# Computed substitutions in a nanobody against intercellular adhesion protein R

The target was intercellular adhesion protein R from Enterobacterales, and the binder was a nanobody of 117 residues.

Target sequence: MTQSVTENGTRGPAGHNVRDQIVDAAMQHFAHYGYEKTTVSDLARAIGFSKAYIYKFFESKQAIGEVICSTRLAMIMQHVEVAIADAPGASEQLRRLFRTLSVTGTELFFHERKTL

Starting nanobody sequence: QVQLQESGGGLVQPGGSLRLSCAASGSIFSPYLVGWYRQAPGKQREPVAISALGGLATYAEPVKGRFTISRDNAQNKVYLQMNSLKPEDTAVYYCWLMYTSSTNESWGQGTQVTVSS

Computed backbone of the complex, before any changes:
């Protein structure tokens, strides 16, 4: 391992913050370059970590992708919850649900496929 | 650890306006969602508005057209512009952030908004 991020040893208290940094960088790279074309080595270079340090938090690119998907689903569900919170009945709830899913799905999964 | 502090609450007459601010401090990444919730006395906390990092906003129906959420990522601030206030808007307003999947969220301490003649 030529680049060991363990030289800092201080990553413990910020472990969840480092994990969030990795996920955020991966979200941006997957959105810009595509999931299949982005490697863990690409992510490491983009954020200044070693590949080994990223693997301390995630077993694979697929594991990172799973967190990104669950995060986007949670974001979509939060938008739905806001939209339906005071709906007067099931018909209106369904109408708002589908409209919100359409808008958020388009914006959160397909928006900004390239960033320059 | 992220810390959130709301300001801008107060007493206002019906039809008036207030602008709430939320300052985020600590070690923070660009949150995926920011938002405002409110809790009236004796009621459960309910959502008011949320905004995604790219600006997509969703509003609870009672506030649509009257409230506007915005964010200043450079200053780590979130705002809620509240116009045409009604007595039903009286509540403690809480700032809220989400960083990753639903397990990483932060809440502010709340700011009181009272709409009364």
């Amino acid at each position: 391992m030529t680049q060991s991020v363990t030289e800092n040893g201080t990553r413990g208290p910020a472990g969840h913050n480092v994990r969030d940094q990795i996920v955020d960088a991966a979200m941006q790279h997957f959105a810009h370059y595509g999931y299949e074309k982005t490697t863990v080595s690409d992510l490491a270079r983009a954020i200044g970590f070693s590949k080994a340090y990223i693997y301390k938090f995630f077993e694979s690119k697929q594991a990172i992708g799973e967190v990104i998907c669950s995060t986007r689903l949670a974001m979509i569900m939060q938008h739905v919850e806001v939209a339906i919170a005071d709906a007067p009945g099931a018909s209106e709830q369904l109408r708002r649900l589908f409209r919100t899913l359409s808008v958020t799905g388009t914006e959160l999964f397909f928006h900004e496929r390239k960033t320059l | 650890q992220v810390q959130l502090q709301e300001s801008g609450g107060g007493l206002v007459q019906p039809g008036g306006s207030l602008r709430l601010s939320c300052a985020a401090s600590g070690s923070i990444f660009s949150p995926y969602l920011v938002g405002w919730y409110r809790q009236a006395p004796g009621k459960q906390r309910e959502p008011v508005a949320i905004s995604a990092l790219g600006g997509l906003a969703t509003y609870a129906e009672p506030v649509k057209g009257r409230f506007t959420i915005s964010r200043d990522n450079a200053q780590n601030k979130v705002y809620l512009q509240m116009n045409s206030l009604k007595p039903e808007d009286t509540a403690v307003y809480y700032c809220w952030l989400m960083y990753t999947s639903s397990t990483n969220e932060s809440w502010g301490q709340g700011t009181q908004v009272t709409v009364s003649s």

Residues are numbered sequentially along each chain as shown, not by an antibody scheme. The structures are models, and the effect of every substitution was inferred from how a structure predictor rated the interface; nothing here was measured.

The modelled site lay almost entirely on target helices. One end was polar and acidic, with target N17, D20, Q21 and D24 facing binder F29 in CDR1. The middle was greasier: target M27, T71 and M75 met binder Y32, L33 and M98. Further along, target Q78, H79, V82 and A83 lay under binder I50 and T58 in CDR2, while binder L56 reached target H79, T104 and E107. At the edge, the binder's framework residues E61 and K64 sat near target R96 and R99 respectively. Each candidate below was compared with the template, meaning the best design up to that point.

1. The first candidate carried T58->L in CDR2. In the template, T58 hydrogen-bonded to target H79 and packed against H79, V82 and A83. The substitution was predicted to be severely damaging, and the template was kept. The model no longer settled on a reliable placement, so no new contacts could be read. Leucine is greasy enough for V82 and A83 but cannot form a hydrogen bond, and losing the one to H79 is a likely reason.

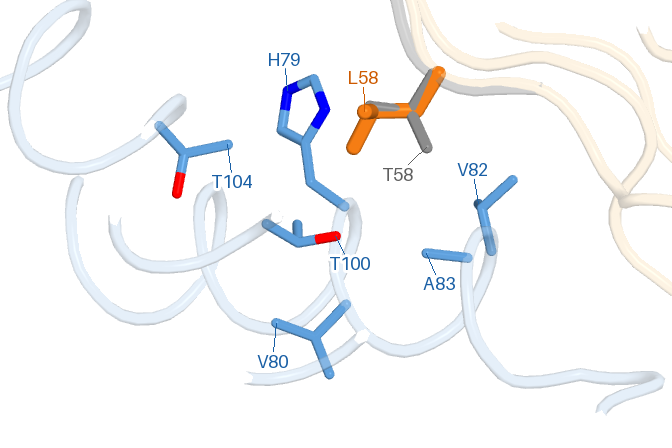
Close-up of T58->L laid onto the earlier design's pose, with the old side chain gray, the new one orange and target residues, including H79, V82 and A83, blue. The close-ups each come from a single predicted structure, whose polar contacts are dashed; the text follows the consensus of the predictions, so the two can differ.

2. This candidate combined I50->N/L56->H, both in CDR2. I50 packed on target Q78, H79 and V82; L56 packed on H79, T104 and E107. Predicted binding was far weaker, and the template stayed. Again the modelled complex lost its definition. Both substitutions replaced a greasy side chain with a more polar one, which may have cost packing along this helix, but the pair does not show which change mattered more.

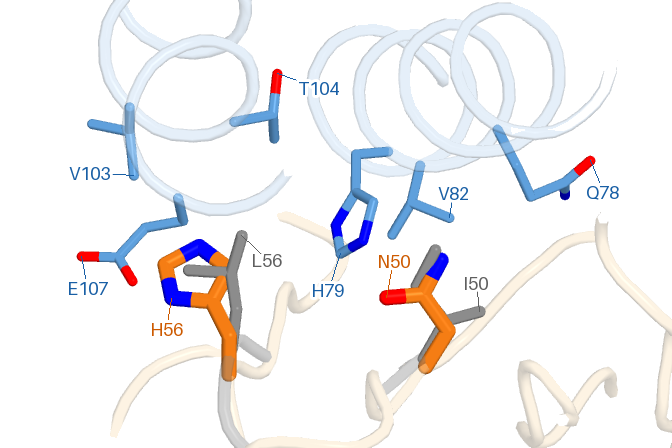
Close-up of I50->N/L56->H laid onto the earlier design's pose, with target Q78, H79, V82, V103, T104 and E107.

3. Here P31->N in CDR1 was joined with T100->S in CDR3. P31 had no lasting contact with the target, and T100 only grazed D20 and T71. The pair outperformed the template in silico and became the new template. N31 now hydrogen-bonded to target D24 and R72, and S100 bonded to D20 and D24 through its side chain and to D20 and T71 through its backbone. Y32 also shifted, giving up M27 and M75 for packing and a hydrogen bond at D20. Small polar side chains suit this charged patch, a plausible reason for the gain, though the two changes were not separated.

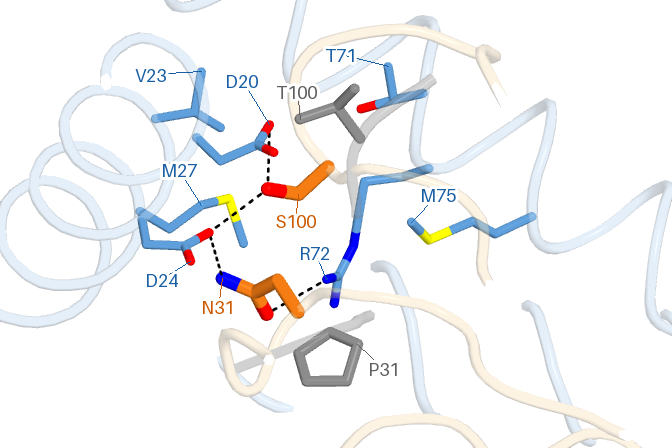
Close-up of P31->N/T100->S, with target D20, V23, D24, M27, T71, R72 and M75.

4. S30->N/T58->V came next. S30, in CDR1, made only slight contact with target D24, while T58 still held its hydrogen bond to H79 and its packing on H79, V82 and A83. The candidate was a much poorer predicted binder, so the template did not change. No dependable pose emerged. Valine is close to threonine in size but lacks the hydroxyl, so the result fits a need for the bond to H79, as T58->L did; a contribution from S30->N cannot be excluded.

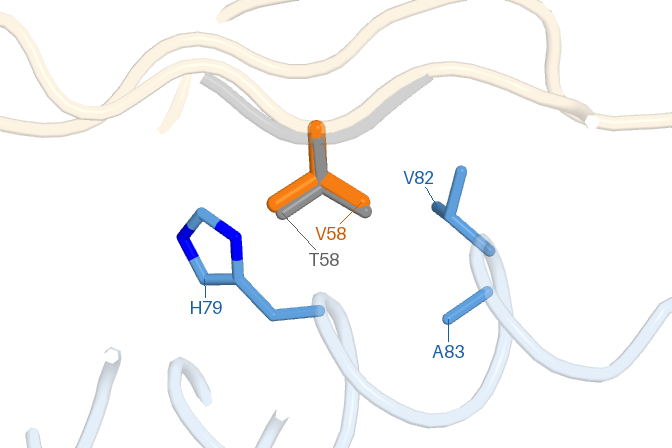
Close-up of T58->V laid onto the earlier design's pose, with target H79, V82 and A83.

5. A single substitution, Y32->S, was made in CDR1. Y32 packed on target D20 and hydrogen-bonded to it. Losing it was predicted to be strongly damaging, and the template was retained. S32 only grazed M75, and the whole binder shifted: N31 lost its bond to D24, M98 left M75 and S101 left R19, while L53 gained M75 and L56 gained L108. Serine is far smaller than tyrosine, and the missing bulk probably left CDR1 poorly anchored.

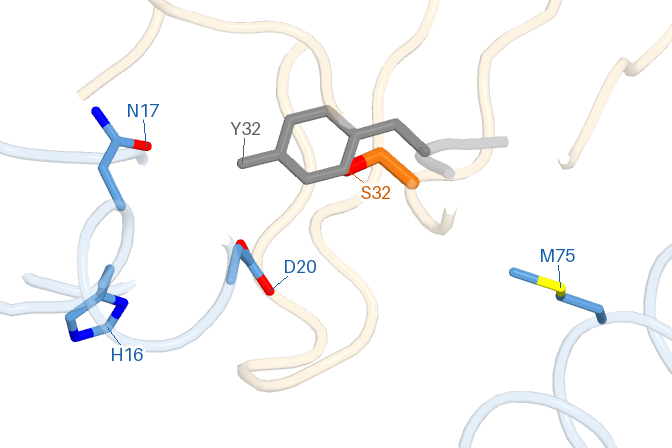
Close-up of Y32->S, with target H16, N17, D20 and M75.

6. In CDR3, M98->F was tried. M98 packed on target M75. The candidate was a better predicted binder and became the new template. F98 packed on A74 and Q78 instead. Around it, hydrogen bonds from N31 to D24, Y37 to Q78 and S100 to D20 disappeared, while S30 gained a backbone hydrogen bond to D24, S100 packed on M75 and L56 on L108. The broad phenylalanine ring may cover this mostly nonpolar stretch of helix well, enough to outweigh the lost polar contacts.

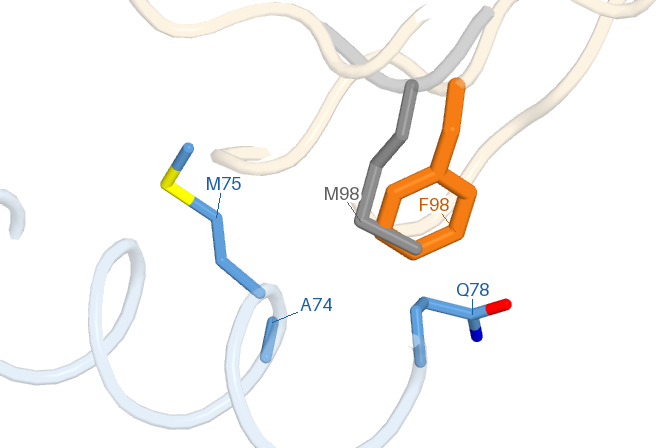
Close-up of M98->F, with target A74, M75 and Q78.

7. Two neighbours in CDR1 changed together: Y32->F/L33->F. Y32 packed on and hydrogen-bonded to target D20; L33 packed on M75 and Q78. Predicted binding was far weaker, and the template held. With no trustworthy pose, the contacts offered no explanation, and the pair alone could not show which substitution was responsible.

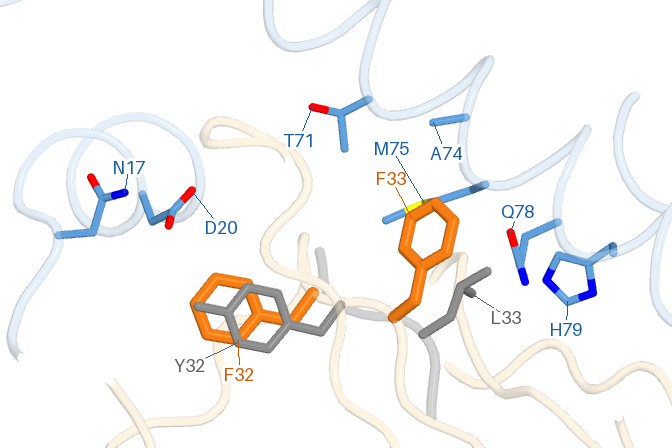
Close-up of Y32->F/L33->F, with target N17, D20, T71, A74, M75, Q78 and H79.

8. A57->I in CDR2 was paired with S101->A in CDR3. A57 made only passing contact with target H79, whereas S101 hydrogen-bonded to D20. The pair was predicted to be tolerated, with no real change, and the template stayed as it was. I57 found no lasting contact, and A101 merely skimmed D20, V67 and T71. The hydrogen bond from S101 therefore seemed to contribute little, unless A57->I masked its loss.

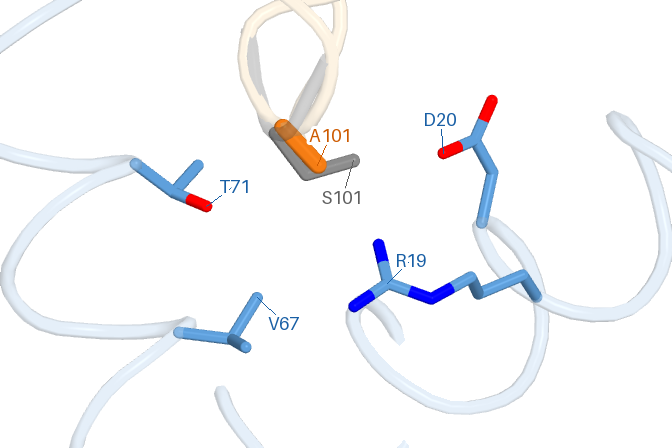
Close-up of S101->A, with target R19, D20, V67 and T71.

9. L33->F returned, this time with A57->P. L33 packed on target M75 and Q78, and A57 lay loosely near H79. The candidate underperformed the template by a wide margin and was dropped. Its pose could not be resolved. Phenylalanine is bulkier than leucine and may not fit at position 33, but proline also stiffens a loop, so the cause remained open.

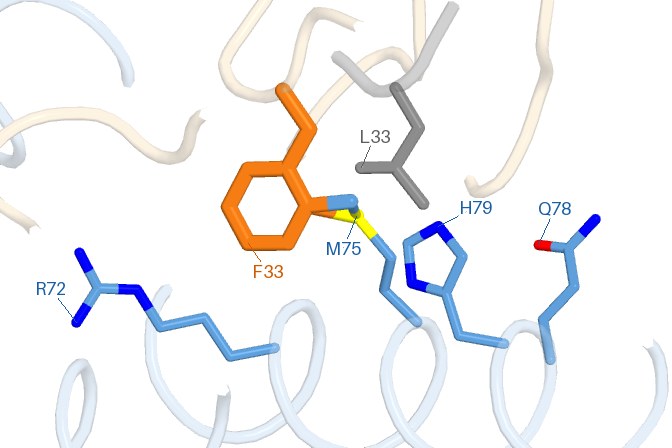
Close-up of L33->F, with target R72, M75, Q78 and H79.

10. F29->H was tested alone in CDR1. F29 packed on target D20, Q21 and D24. Predicted binding was essentially unchanged, and the template was kept. H29 exchanged that packing for a hydrogen bond to N17. Histidine is also an aromatic ring but more polar, and the new bond may have made up for the lost packing.

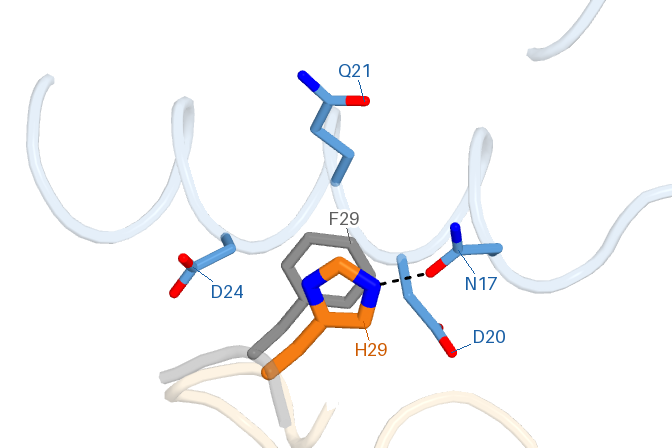
Close-up of F29->H, with target N17, D20, Q21 and D24.

11. Two adjacent CDR3 residues were replaced: Y99->L/S100->V. Y99 packed on target H16 and S100 on M75. The candidate was a poorer predicted binder, though not drastically so, and the template remained. L99 moved to D20 and V100 spread over T71, A74 and M75, but W96 lost Q78 and F98 lost A74. Valine is bulkier than serine and may have pushed these neighbours aside; Y99->L could equally have contributed.

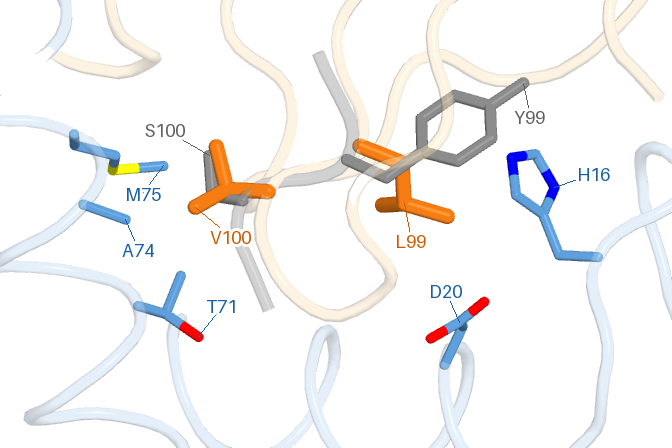
Close-up of Y99->L/S100->V, with target H16, D20, T71, A74 and M75.

12. L33->F was now made on its own. L33 packed on target M75 and Q78. In silico it was severely damaging, and the template stood. Once more the model gave no reliable placement. This single change was enough to account for the failures of both earlier pairs containing it, and the extra bulk of phenylalanine is the likeliest problem.

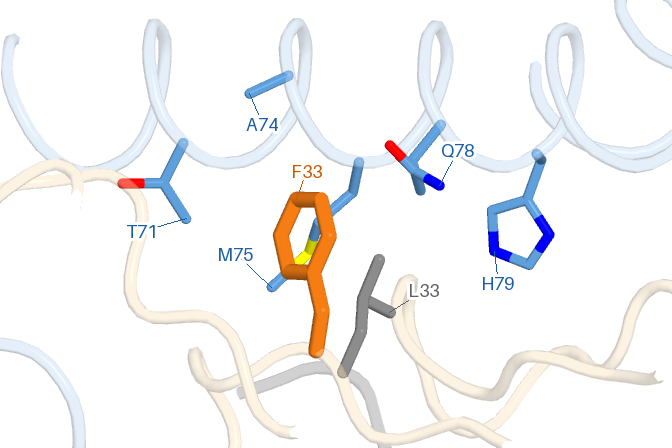
Close-up of L33->F, with target T71, A74, M75, Q78 and H79.

13. Y32->F was likewise isolated. Y32 packed on target D20 and hydrogen-bonded to it. The substitution was predicted to be neutral, and the template was unchanged. F32 kept the packing on D20 and lost only the hydrogen bond. Set beside the damaging Y32->S, this suggests that the aromatic ring matters more than the hydroxyl.

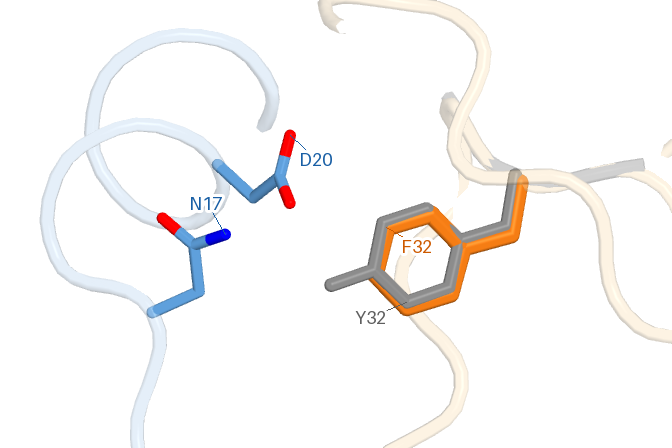
Close-up of Y32->F, with target N17 and D20.

14. N31->M in CDR1 was combined with F98->R in CDR3. N31 packed on target M27, and F98 on A74 and Q78. The candidate scarcely differed from the template in predicted binding, and it was not adopted. M31 packed on M27, I68 and T71; R98 hydrogen-bonded to Q78, as did Y37, while S100 lost M75. Methionine's greasy reach may have offset the loss of the phenylalanine ring, but the pair hides the separate effects.

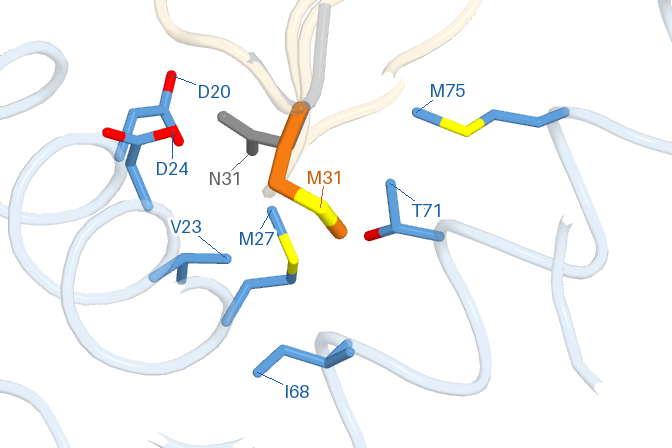
Close-up of N31->M, with target D20, V23, D24, M27, I68, T71 and M75.

15. This candidate carried S30->L/S100->A. S30 hydrogen-bonded to target D24 through both backbone and side chain, and S100 packed on M75. The pair was predicted to be advantageous and became the new template. L30 kept the backbone bond and packed on D24 and Q28, A100 still packed on M75, and N31 added V23. Extra nonpolar surface at position 30 may have helped, but the gain cannot be assigned to either substitution.

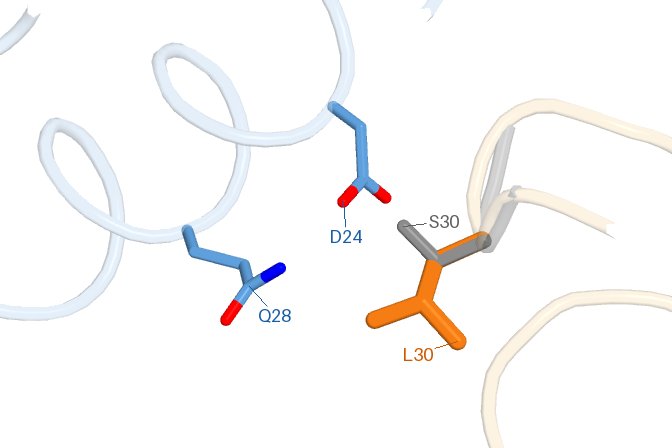
Close-up of S30->L, with target D24 and Q28.

16. F29->Y added a hydroxyl to the CDR1 ring. F29 packed on target N17, D20, Q21 and D24. Predicted binding stayed level, and the template was retained. Y29 held D20, Q21 and D24 but not N17. Keeping an aromatic ring probably preserved most of what this position offers.

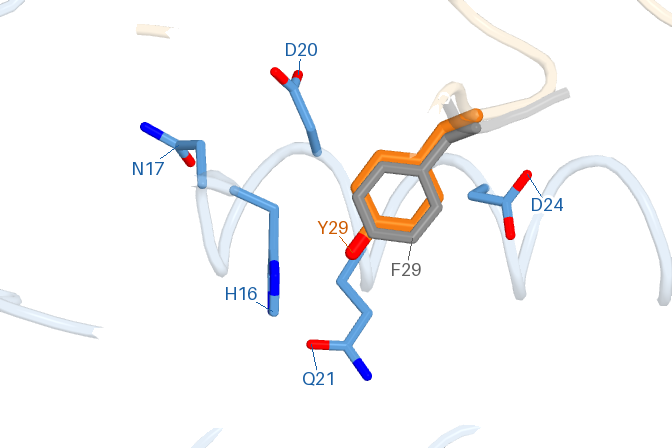
Close-up of F29->Y, with target H16, N17, D20, Q21 and D24.

17. F29->S/N31->L altered two CDR1 positions. F29 packed on target N17, D20, Q21 and D24; N31 packed on V23 and M27. The candidate was a far poorer predicted binder, and the template was kept. S29 only brushed H16 and D24. L31 packed on D20, V23, D24 and M27, yet L30 lost its packing on D24 and Y32 lost D20 altogether. The missing ring at position 29 is a likely factor, though N31->L may have added to the damage.

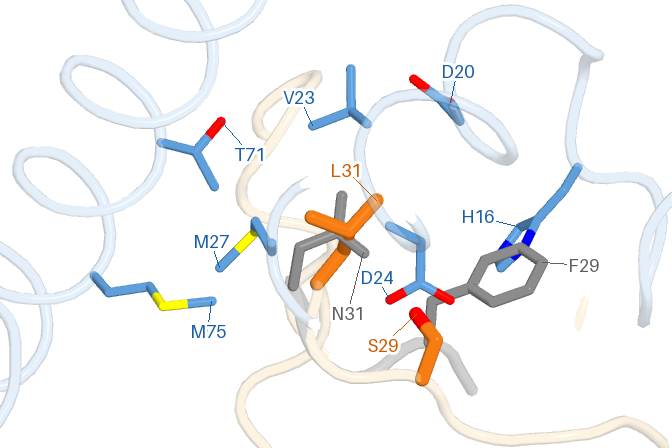
Close-up of F29->S/N31->L, with target H16, D20, V23, D24, M27, T71 and M75.

18. The same two positions became F29->Q/N31->Y. The old residues made the contacts just described. Predicted binding fell sharply, and the template did not move. Neither Q29 nor Y31 kept a lasting contact, and L30 lost its contacts with D24 and Q28; a new hydrogen bond from Y99 to D24 did not compensate. Glutamine is polar but has no ring, which again fits a need for an aromatic residue at 29, with the role of N31->Y unresolved.

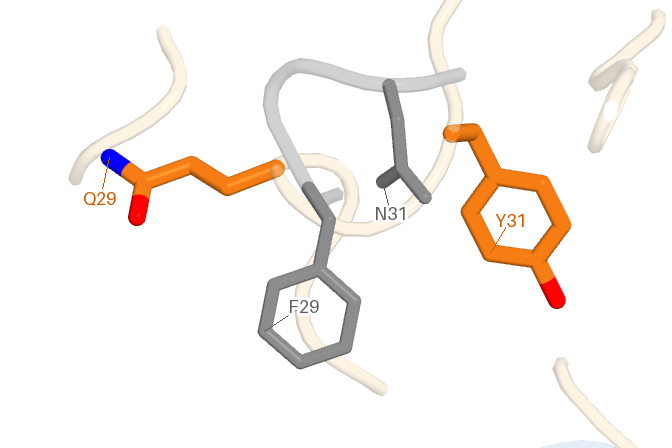
View of F29->Q/N31->Y with the old binder laid onto the new pose; no target residue lies close enough to be drawn.

19. The last candidate joined I50->Q in CDR2 with A100->V in CDR3. I50 packed on target Q78, H79 and V82, and A100 on M75. The pair was predicted to be strongly damaging, so the template stood. Q50 kept all three packing contacts and its side chain bonded to the backbone of Q78, V100 packed on T71 and M75, and E61 formed a salt bridge with R99. However, L56 lost H79, W96 lost Q78 and F98 lost A74. The last two losses also accompanied S100->V, so valine's bulk at 100 may be partly to blame.

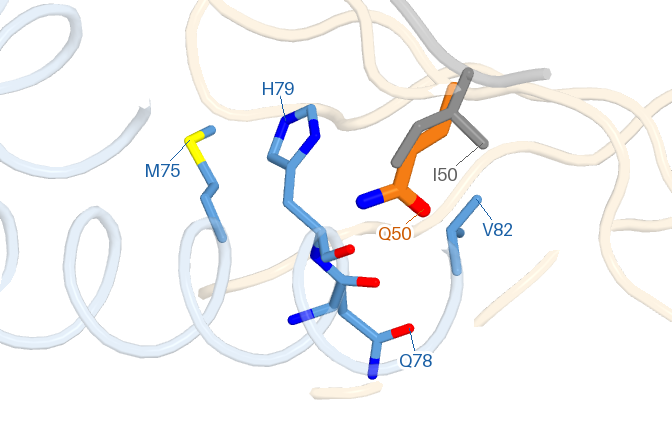
Close-up of I50->Q, with target M75, Q78, H79 and V82.

The template after candidate 15 was therefore the overall best. It carried S30->L, P31->N, M98->F and T100->A relative to the start, and was predicted to be a far better binder.

Final nanobody sequence: QVQLQESGGGLVQPGGSLRLSCAASGSIFLNYLVGWYRQAPGKQREPVAISALGGLATYAEPVKGRFTISRDNAQNKVYLQMNSLKPEDTAVYYCWLFYASSTNESWGQGTQVTVSS

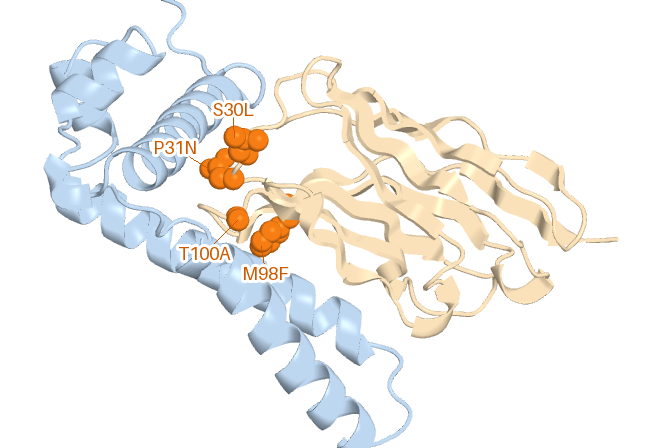
The whole final complex, with the target pale blue, the binder pale orange and the side chains that differ from the start shown as orange spheres.

What the predictions favor for this target is a mostly nonpolar surface with a few well-placed polar contacts. In CDR1, position 29 should carry an aromatic ring over target N17, D20, Q21 and D24: phenylalanine, tyrosine and histidine were equivalent, while serine and glutamine appeared only in failing pairs. Position 32 also wants a ring beside D20, with or without a hydroxyl. Position 33 should stay leucine against M75 and Q78, since phenylalanine failed every time. Leucine at 30 and asparagine at 31 belong to the best design, but both arrived in pairs, so their own shares are uncertain.

In CDR2, threonine at 58 is favored for combining a hydrogen bond to H79 with packing on V82 and A83; leucine failed alone and valine failed in a pair. Greasy residues at 50 and 56 look preferable to polar ones, although every test there involved a second change. In CDR3, phenylalanine at 98 improved on methionine over A74 and Q78, while arginine held level only alongside N31->M. A small residue at 100 seems wise, because valine appeared in two losing pairs. Position 101 looks forgiving. One place remained untested: binder K64 sits near target R99, where two positive charges would be expected to repel.